User: The target is a putative quinol monooxygenase from Synechococcaceae.

Target sequence: MKRLDSCISVYPAFQIKPGREQDIRALLRVIIERAENEPGTEIFSMAYLEDKLFLRESYTDIEGFKAHLQSVGDIIGDFFSMLVLEDLYVIAPASAIDEMNALMKSMNMQAGLYALEGGFAR

Starting nanobody, numbered sequentially along the chain: QVKLEESGGGLVQAGGSLRLSCAASGRTSGILVTGWFRQTPGKERELVAAINVVLDKTHYADSVKGRFTISRDNAKSTVYLQMNSLKPEDTAVYYCAAGYSVDNFVYWGPGTQVTVSS

Modelled complex:
């Protein structure tokens, strides 16, 4: 049985600034705890490679993504201050691409935005 | 590096209005807060107004509430300060600043003079 994929997915890749690795890990523990309590957040995963950080985030829709930003908005600035954003990819339903593009621009983010063509989730 | 450039300063009569603009360029990724500070000679810079794009919140100093409005145009990476009902006490150099939070302004413009005559 298949369920169509309709999520907003966000994949940022960061370089952690020297000496900030433990601070980032501590802050991410707070972020993931909040994200776990957000009804519109489907996936929030962090992965490390030496001093690099990769996040895999999925949200039920753009309102779920916006709610996540509000949920962590008081600390997300501190998070960004300890990182350098190297790459950002976004997958979104075609109907959400324009609004996601506007949102990324409002945050001064250059993103590769890809319209969701299809897929499933179990 | 982020570069900030202010414009719109000048001389105005008390009770008048001015609109300051702050244009941002360069590597602005992750800059979530833009604000305006002002400074008179011999005093510390004081925060006048700030806008947080993630929280969609604005902050104002008590001395300017109801008279000043901060706003943004994300398409142009520009933040505005509309200053109405200006008083001689508003005379100062106004600085645009940008950063990651209201407690972490990292980038500063060169400043623009606002002079309010009685």
């Amino acid at each position: 049985m298949k369920r169509l994929d309709s999520c907003i997915s966000v994949y940022p890749a960061f370089q952690i600034k020297p000496g900030r690795e433990q601070d980032i890990r501590a802050l991410l523990r707070v972020i993931i705890e909040r994200a776990e309590n957000e009804p519109g957040t489907e996936i929030f995963s962090m992965a490390y490679l030496e001093d690099k950080l990769f996040l895999r985030e999925s949200y039920t829709d753009i309102e779920g993504f916006k709610a996540h930003l509000q949920s962590v908005g008081d600390i997300i600035g501190d998070f960004f201050s300890m990182l350098v954003l190297e790459d950002l990819y976004v997958i979104a339903p075609a109907s959400a691409i324009d609004e996601m593009n506007a949102l990324m621009k409002s945050m001064n983010m250059q993103a590769g935005l890809y319209a969701l063509e299809g897929g499933f989730a179990r | 590096q982020v570069k900030l450039e202010e414009s719109g300063g000048g001389l105005v009569q008390a009770g008048g209005s001015l609109r300051l603009s702050c244009a941002a360029s360069g590597r602005t990724s992750g800059i979530l807060v833009t604000g305006w500070f002002r400074q008179t000679p011999g005093k510390e810079r004081e925060l006048v107004a700030a806008i947080n794009v993630v929280l969609d919140k604005t902050h104002y100093a008590d001395s300017v509430k109801g008279r000043f409005t901060i706003s943004r145009d994300n398409a142009k990476s520009t933040v505005y300060l509309q200053m109405n009902s200006l008083k001689p006490e508003d005379t100062a150099v106004y600085y645009c600043a940008a950063g990651y939070s209201v407690d972490n302004f990292v980038y500063w413009g060169p400043g623009t003079q606002v002079t309010v005559s009685s």

All structures and binding effects here are computed by a model rather than measured.

What does Y100H, in the binder's CDR3, do?

Expert: It is predicted to impair binding. The binder's Y100 lies against G77, F80 and S81 on a target helix. Histidine is smaller and more polar, so it may cover that patch less well, though the mutant has no reliable pose to confirm this.

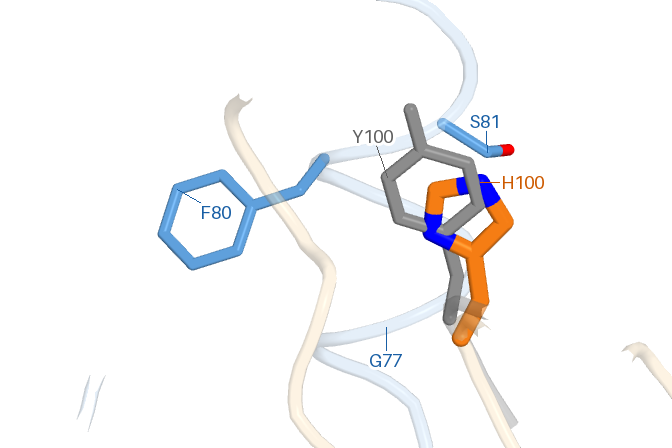
Y100H beside target G77, F80 and S81, with the old side chain gray, the new one orange and target residues blue. Here and below, any dashes link polar atoms that lie close in one sampled model; a bond that most other predictions lack is treated as absent in the text.

User: What about V54Q in CDR2?

Expert: Predicted affinity falls sharply. V54 nestles against target L69 and M107, and its backbone hydrogen bonds to Q70. The mutant cannot be placed with confidence, but a longer, polar side chain plausibly suits those greasy neighbors poorly.

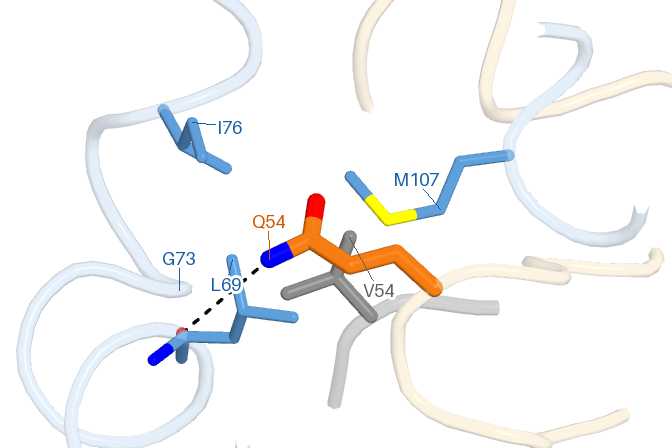
V54Q among target L69, G73, I76 and M107.

User: And G30M in CDR1?

Expert: This mutant scores below the parent sequence. G30 only grazes target F80, M107 and M109. Methionine might seem a match for them, but no dependable pose emerges. There may be too little room, or the loop may need glycine's flexibility.

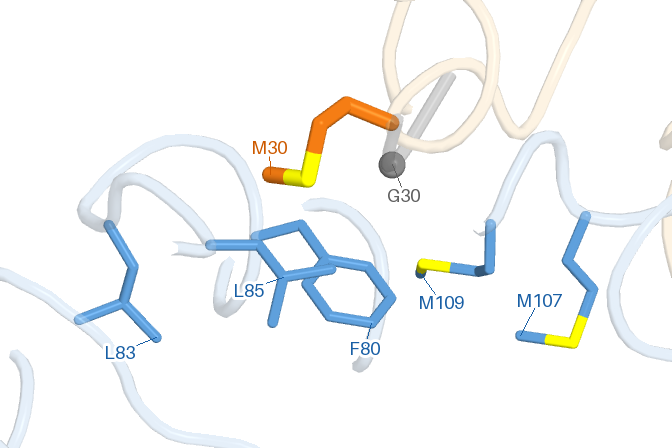
G30M overlaid on the parent pose, near target F80, M107 and M109.

User: How does G30Y compare?

Expert: Computed binding goes far down from the parent sequence. Tyrosine's contacts are uncertain, but a rigid ring would probably be harder still to fit where glycine approaches the target.

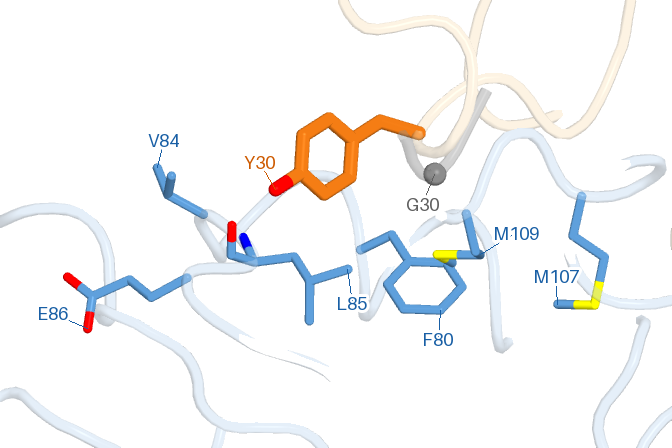
G30Y overlaid on the parent pose, near target F80, L85 and M109.

User: What happens with G30S, L55I and Y100H together?

Expert: They are predicted to impair binding severely. In the parent sequence, CDR2's L55 rests on target G73, while G30 and Y100 both lie near F80. The new contacts are unresolved. Y100H is already unfavorable alone, and the effects of serine and the branched isoleucine cannot be separated.

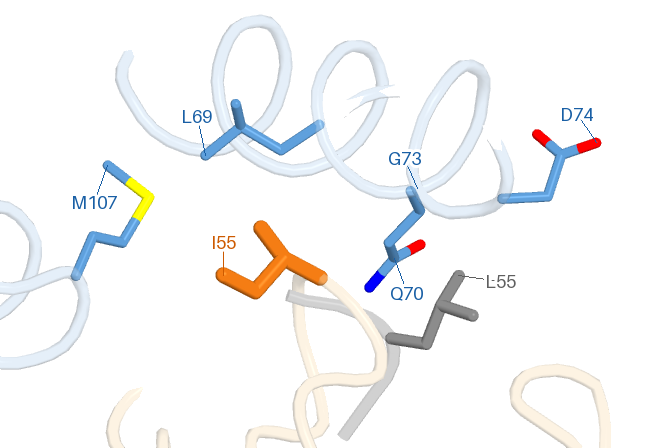
L55I beside target Q70, G73 and D74.

User: And G30V, N52Q and S101K, one in each CDR?

Expert: The mutant scores far below the parent sequence and has no trustworthy pose. Neither N52 nor S101 touches the target consistently beforehand. Losing G30 is a reasonable suspect, although the two longer side chains could also interfere.

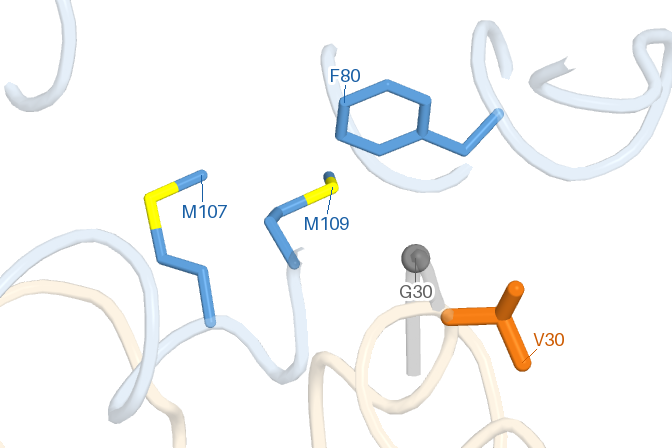
G30V overlaid on the parent pose, near target F80, M107 and M109.

User: What do S101L and N104S do in CDR3?

Expert: Predicted affinity falls steeply. S101 has no lasting partner, N104 just brushes target S81, and the mutant's placement is uncertain, so the contacts do not explain the loss.

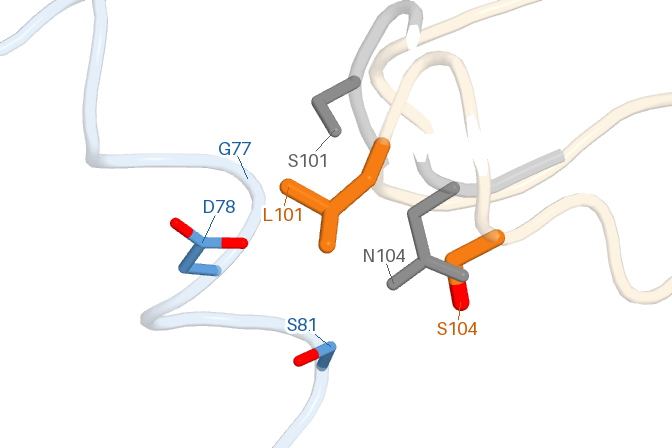
S101L and N104S near target G77, D78 and S81.

User: How about I31N with D56G?

Expert: Computed binding goes down heavily. CDR1's I31 hydrogen bonds to target N108 through its backbone, and CDR2's D56 scarcely reaches Q70. Asparagine could keep a backbone bond, so altered loop shape is a possible cause, but there is no firm pose to check.

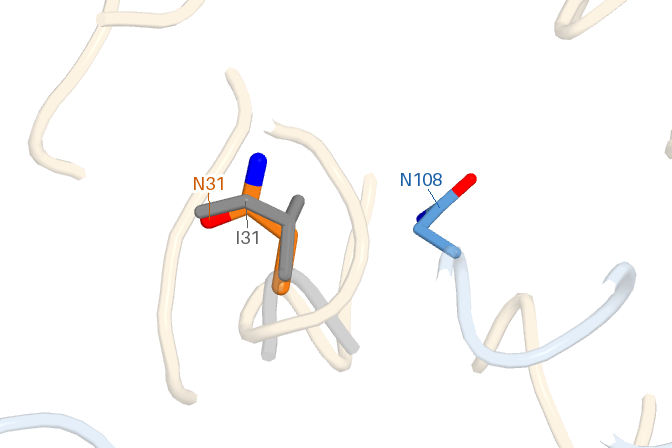
I31N overlaid on the parent pose, beside target N108.

User: What about L32V, V54A and L55K?

Expert: This set is predicted to impair binding greatly. CDR1's L32 sits against target I76, F80 and M107, next to the surface under V54 and L55. Shortening two hydrophobic side chains and adding a charge probably leaves that patch poorly covered, though the new arrangement is unresolved.

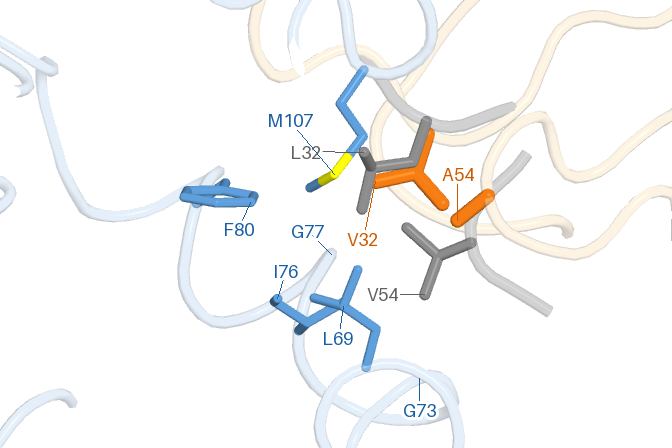
V54A and L32V overlaid on the parent pose, near target L69, I76, F80 and M107.

User: What does V53P do in CDR2?

Expert: Predicted affinity rises sharply, and this mutant becomes the parent sequence. Valine hardly reaches target S106, whereas proline presses against it. The binder's V54 also gains contact with S106, L55 meets target Q70, and G30 forms a backbone-to-backbone hydrogen bond with target M107. V54 gives up its backbone bond to Q70. Proline restricts the backbone, which may settle CDR2 into a closer fit.

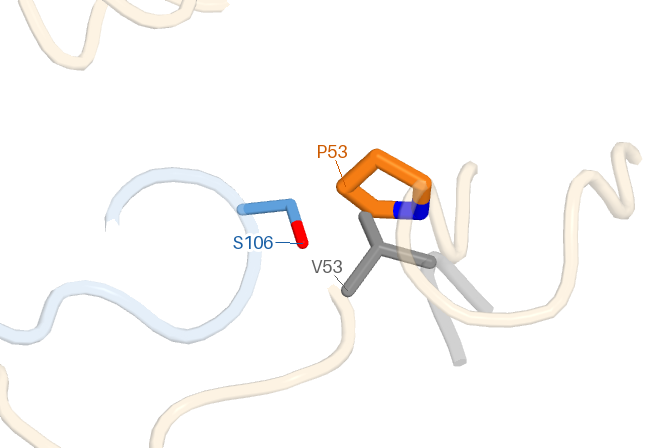
V53P beside target S106.

User: On that background, what about S29E and L32F in CDR1?

Expert: The pair scores below the new parent sequence. E29 keeps serine's contact with target L85, and F32 adds G77 and M109 to leucine's I76, F80 and M107. V54 regains its bond to target Q70 but leaves S106, and G30 loses its bond to M107. Those shifts, or the new charge, may outweigh the ring's wider reach.

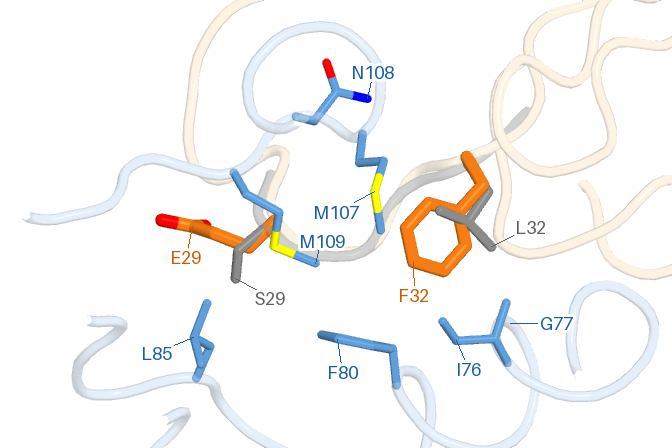
L32F and S29E near target I76, F80, L85 and M107.

User: And L32F with Y100H?

Expert: Computed binding drops a long way. F32 adds target G77, but H100 holds only G77 and S81, losing F80. The contacts that G30, V54 and L55 gained with V53P also disappear. Hydrogen bonds form from binder T28, V54 and R72 to target N108, Q70 and S106, respectively, yet apparently do not compensate. The result fits a need for tyrosine's reach to F80.

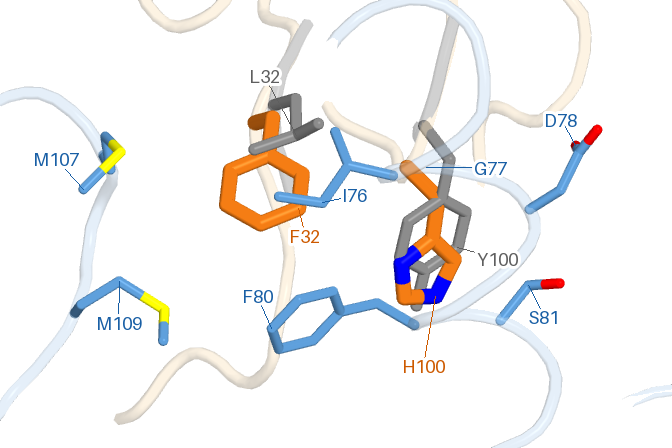
L32F and Y100H near target G77, F80, S81 and M107.

User: How does G30F fare?

Expert: It is predicted to impair binding strongly. In the parent sequence, G30's backbone now bonds to that of target M107. The mutant has no convincing pose, and as with methionine and tyrosine, bulk probably obstructs this close approach.

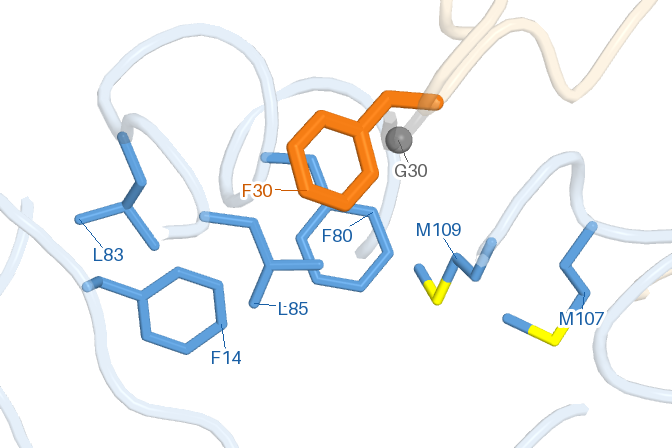
G30F among target F80, L83, L85, M107 and M109.

User: What about L32F, P53F and S101N?

Expert: Together they are predicted to improve binding, and all three enter the parent sequence. F32 spreads across target I76, G77, F80, M107 and M109. F53 lies against N108 instead of proline's S106, and N101 hydrogen bonds to D78 where serine had no steady partner.

Elsewhere, binder V54 gains target I76 and its bond to Q70, and framework R72 bonds to the backbone of S106. Binder S29, G30 and V54 lose their links to L85, M107 and S106, respectively. Broader hydrophobic cover with a polar bond at its edge may explain the gain, but no single edit can take the credit.

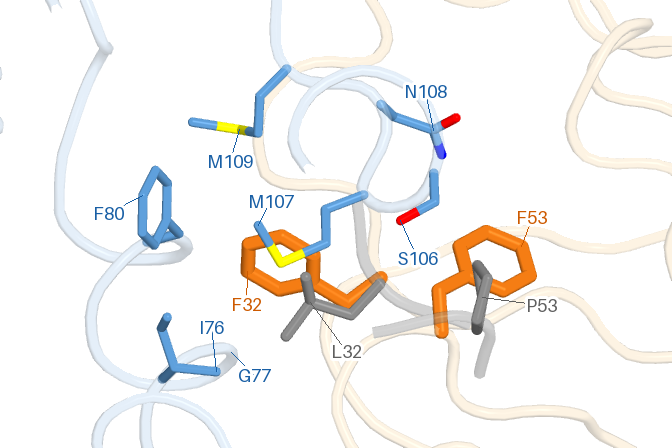
L32F and P53F near target I76, F80, S106, M107 and N108.

User: What do G30E, I31Y and N101P do?

Expert: Predicted affinity falls greatly, and the pose becomes uncertain. G30 now skims target F80, N108 and M109, a largely greasy setting for glutamate. Proline cannot reproduce N101's bond to target D78, and tyrosine might disturb I31's backbone bond to N108. Any of these could contribute.

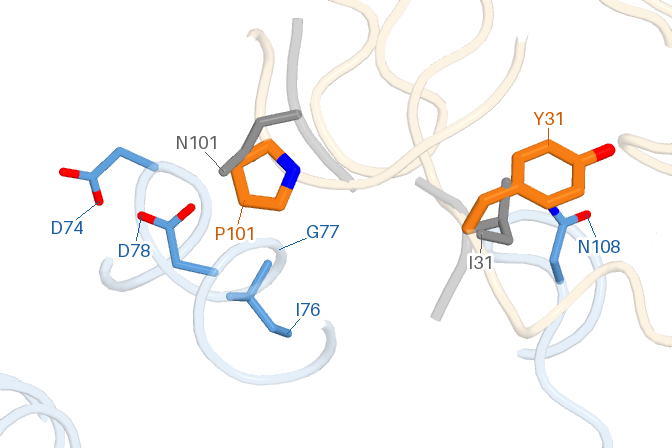
N101P and I31Y overlaid on the parent pose, near target D74, D78 and N108.

User: And F53T alone?

Expert: Computed binding goes down. Threonine hydrogen bonds to the backbone of target S106 but gives up phenylalanine's packing against N108. In this setting, the ring's broad contact seems worth more than the added bond.

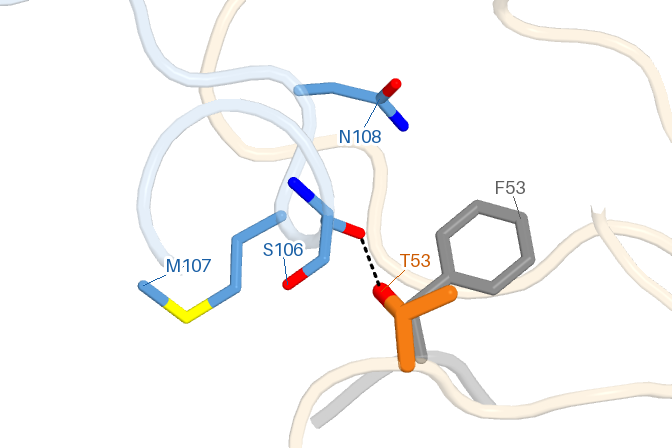
F53T beside target S106, M107 and N108.

User: How about S29E with L55N?

Expert: This mutant scores above the parent sequence and replaces it. Where leucine rests on target G73, N55 lies against both Q70 and G73 and makes a backbone hydrogen bond to Q70. Binder N52 now bonds to G73's backbone, and V54 meets G73 while releasing its own bond to Q70.

E29 trades serine's backbone bond with target N108 for glancing contacts with L85, N108, M109 and Q110, and binder R72 also loses a bond to N108. The closer CDR2 fit is a plausible cause, though neither edit appears alone.

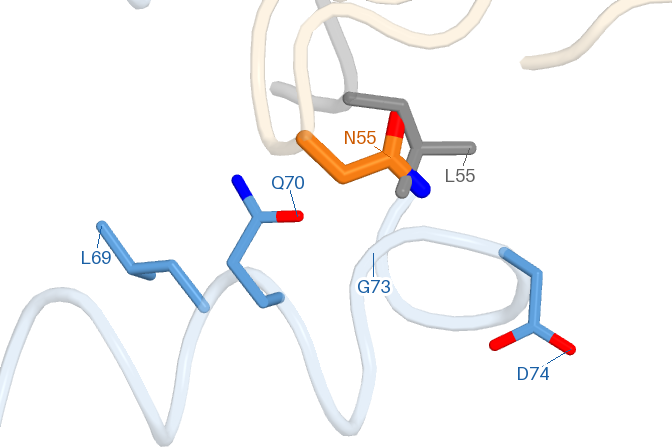
L55N beside target L69, Q70, G73 and D74.

User: What happens with N55Y, Y100F and N101V?

Expert: They are predicted to impair binding severely. Valine cannot match N101's hydrogen bonds to target D78 and the backbone of D74. Phenylalanine removes Y100's hydroxyl, and tyrosine adds bulk where N55 fits against Q70 and G73. Without a reliable pose or separate edits, the loss cannot be apportioned.

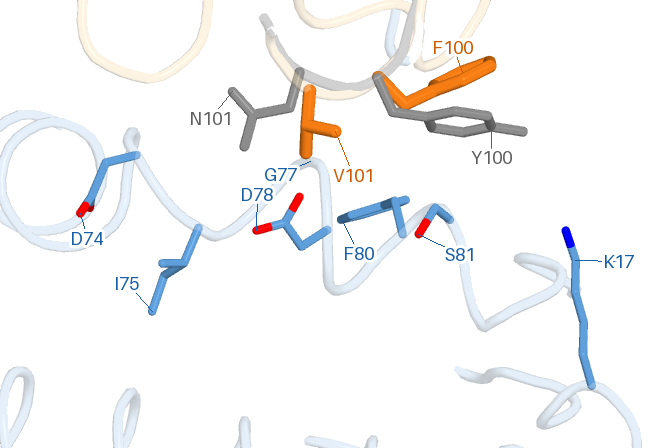
Y100F and N101V overlaid on the parent pose, near target D74, D78, F80 and S81.

User: And V54M?

Expert: Predicted affinity falls steeply. Valine touches target L69, G73, I76 and M107, while methionine keeps only I76 and M107, and the neighboring binder residue N55 loses G73. Being hydrophobic is apparently not enough here, as the site seems to need valine's compact, branched shape.

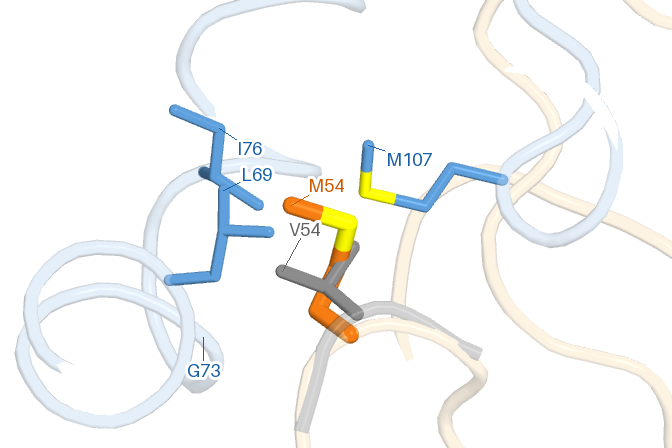
V54M among target L69, G73, I76 and M107.

User: Which design is best overall, and what does this target want from a binder?

Expert: The best design carries S29E, L32F, V53F, L55N and S101N, with phenylalanine having replaced the interim proline at 53. Its predicted affinity is far above that of the start, and its modelled interface is confident.

Final sequence: QVKLEESGGGLVQAGGSLRLSCAASGRTEGIFVTGWFRQTPGKERELVAAINFVNDKTHYADSVKGRFTISRDNAKSTVYLQMNSLKPEDTAVYYCAAGYNVDNFVYWGPGTQVTVSS

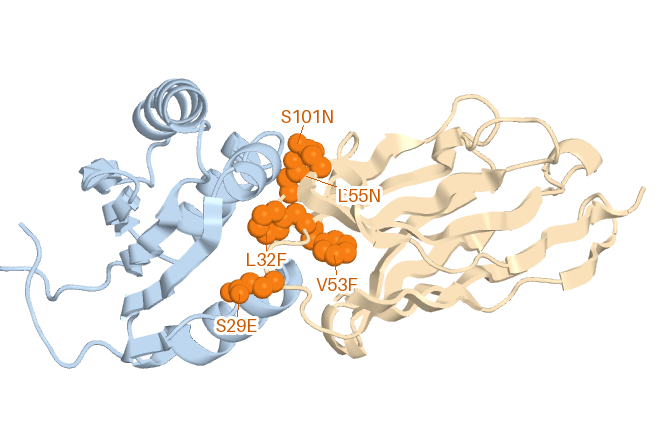
The whole final complex, with the target pale blue, the binder pale orange and side chains that differ from the start as orange spheres.

The predictions favor well-fitted hydrophobic cover over target L69, I76, F80, M107 and M109. On the binder, that means a compact valine at 54 and a tyrosine at 100 reaching G77, F80 and S81. Phenylalanine at 32 spans the middle of the patch, although it comes with a gain only alongside P53F and S101N.

At the rim, the favored design uses small polar side chains: N52 and N55 by target Q70 and G73, and N101 by D74 and D78. The support for these comes from contacts and combined edits. Binder position 53 does best when it packs against target S106 or N108, with proline preferred to valine and, in a later background, phenylalanine to threonine. Binder T28, I31 and framework R72 and N74 hold that same stretch of the target.

The predictions argue against adding bulk at G30, lengthening V54 with either a polar or a greasy side chain, and swapping Y100 for histidine. They also suggest caution with loop residues that hardly touch the target, since changing them can still carry a large computed cost.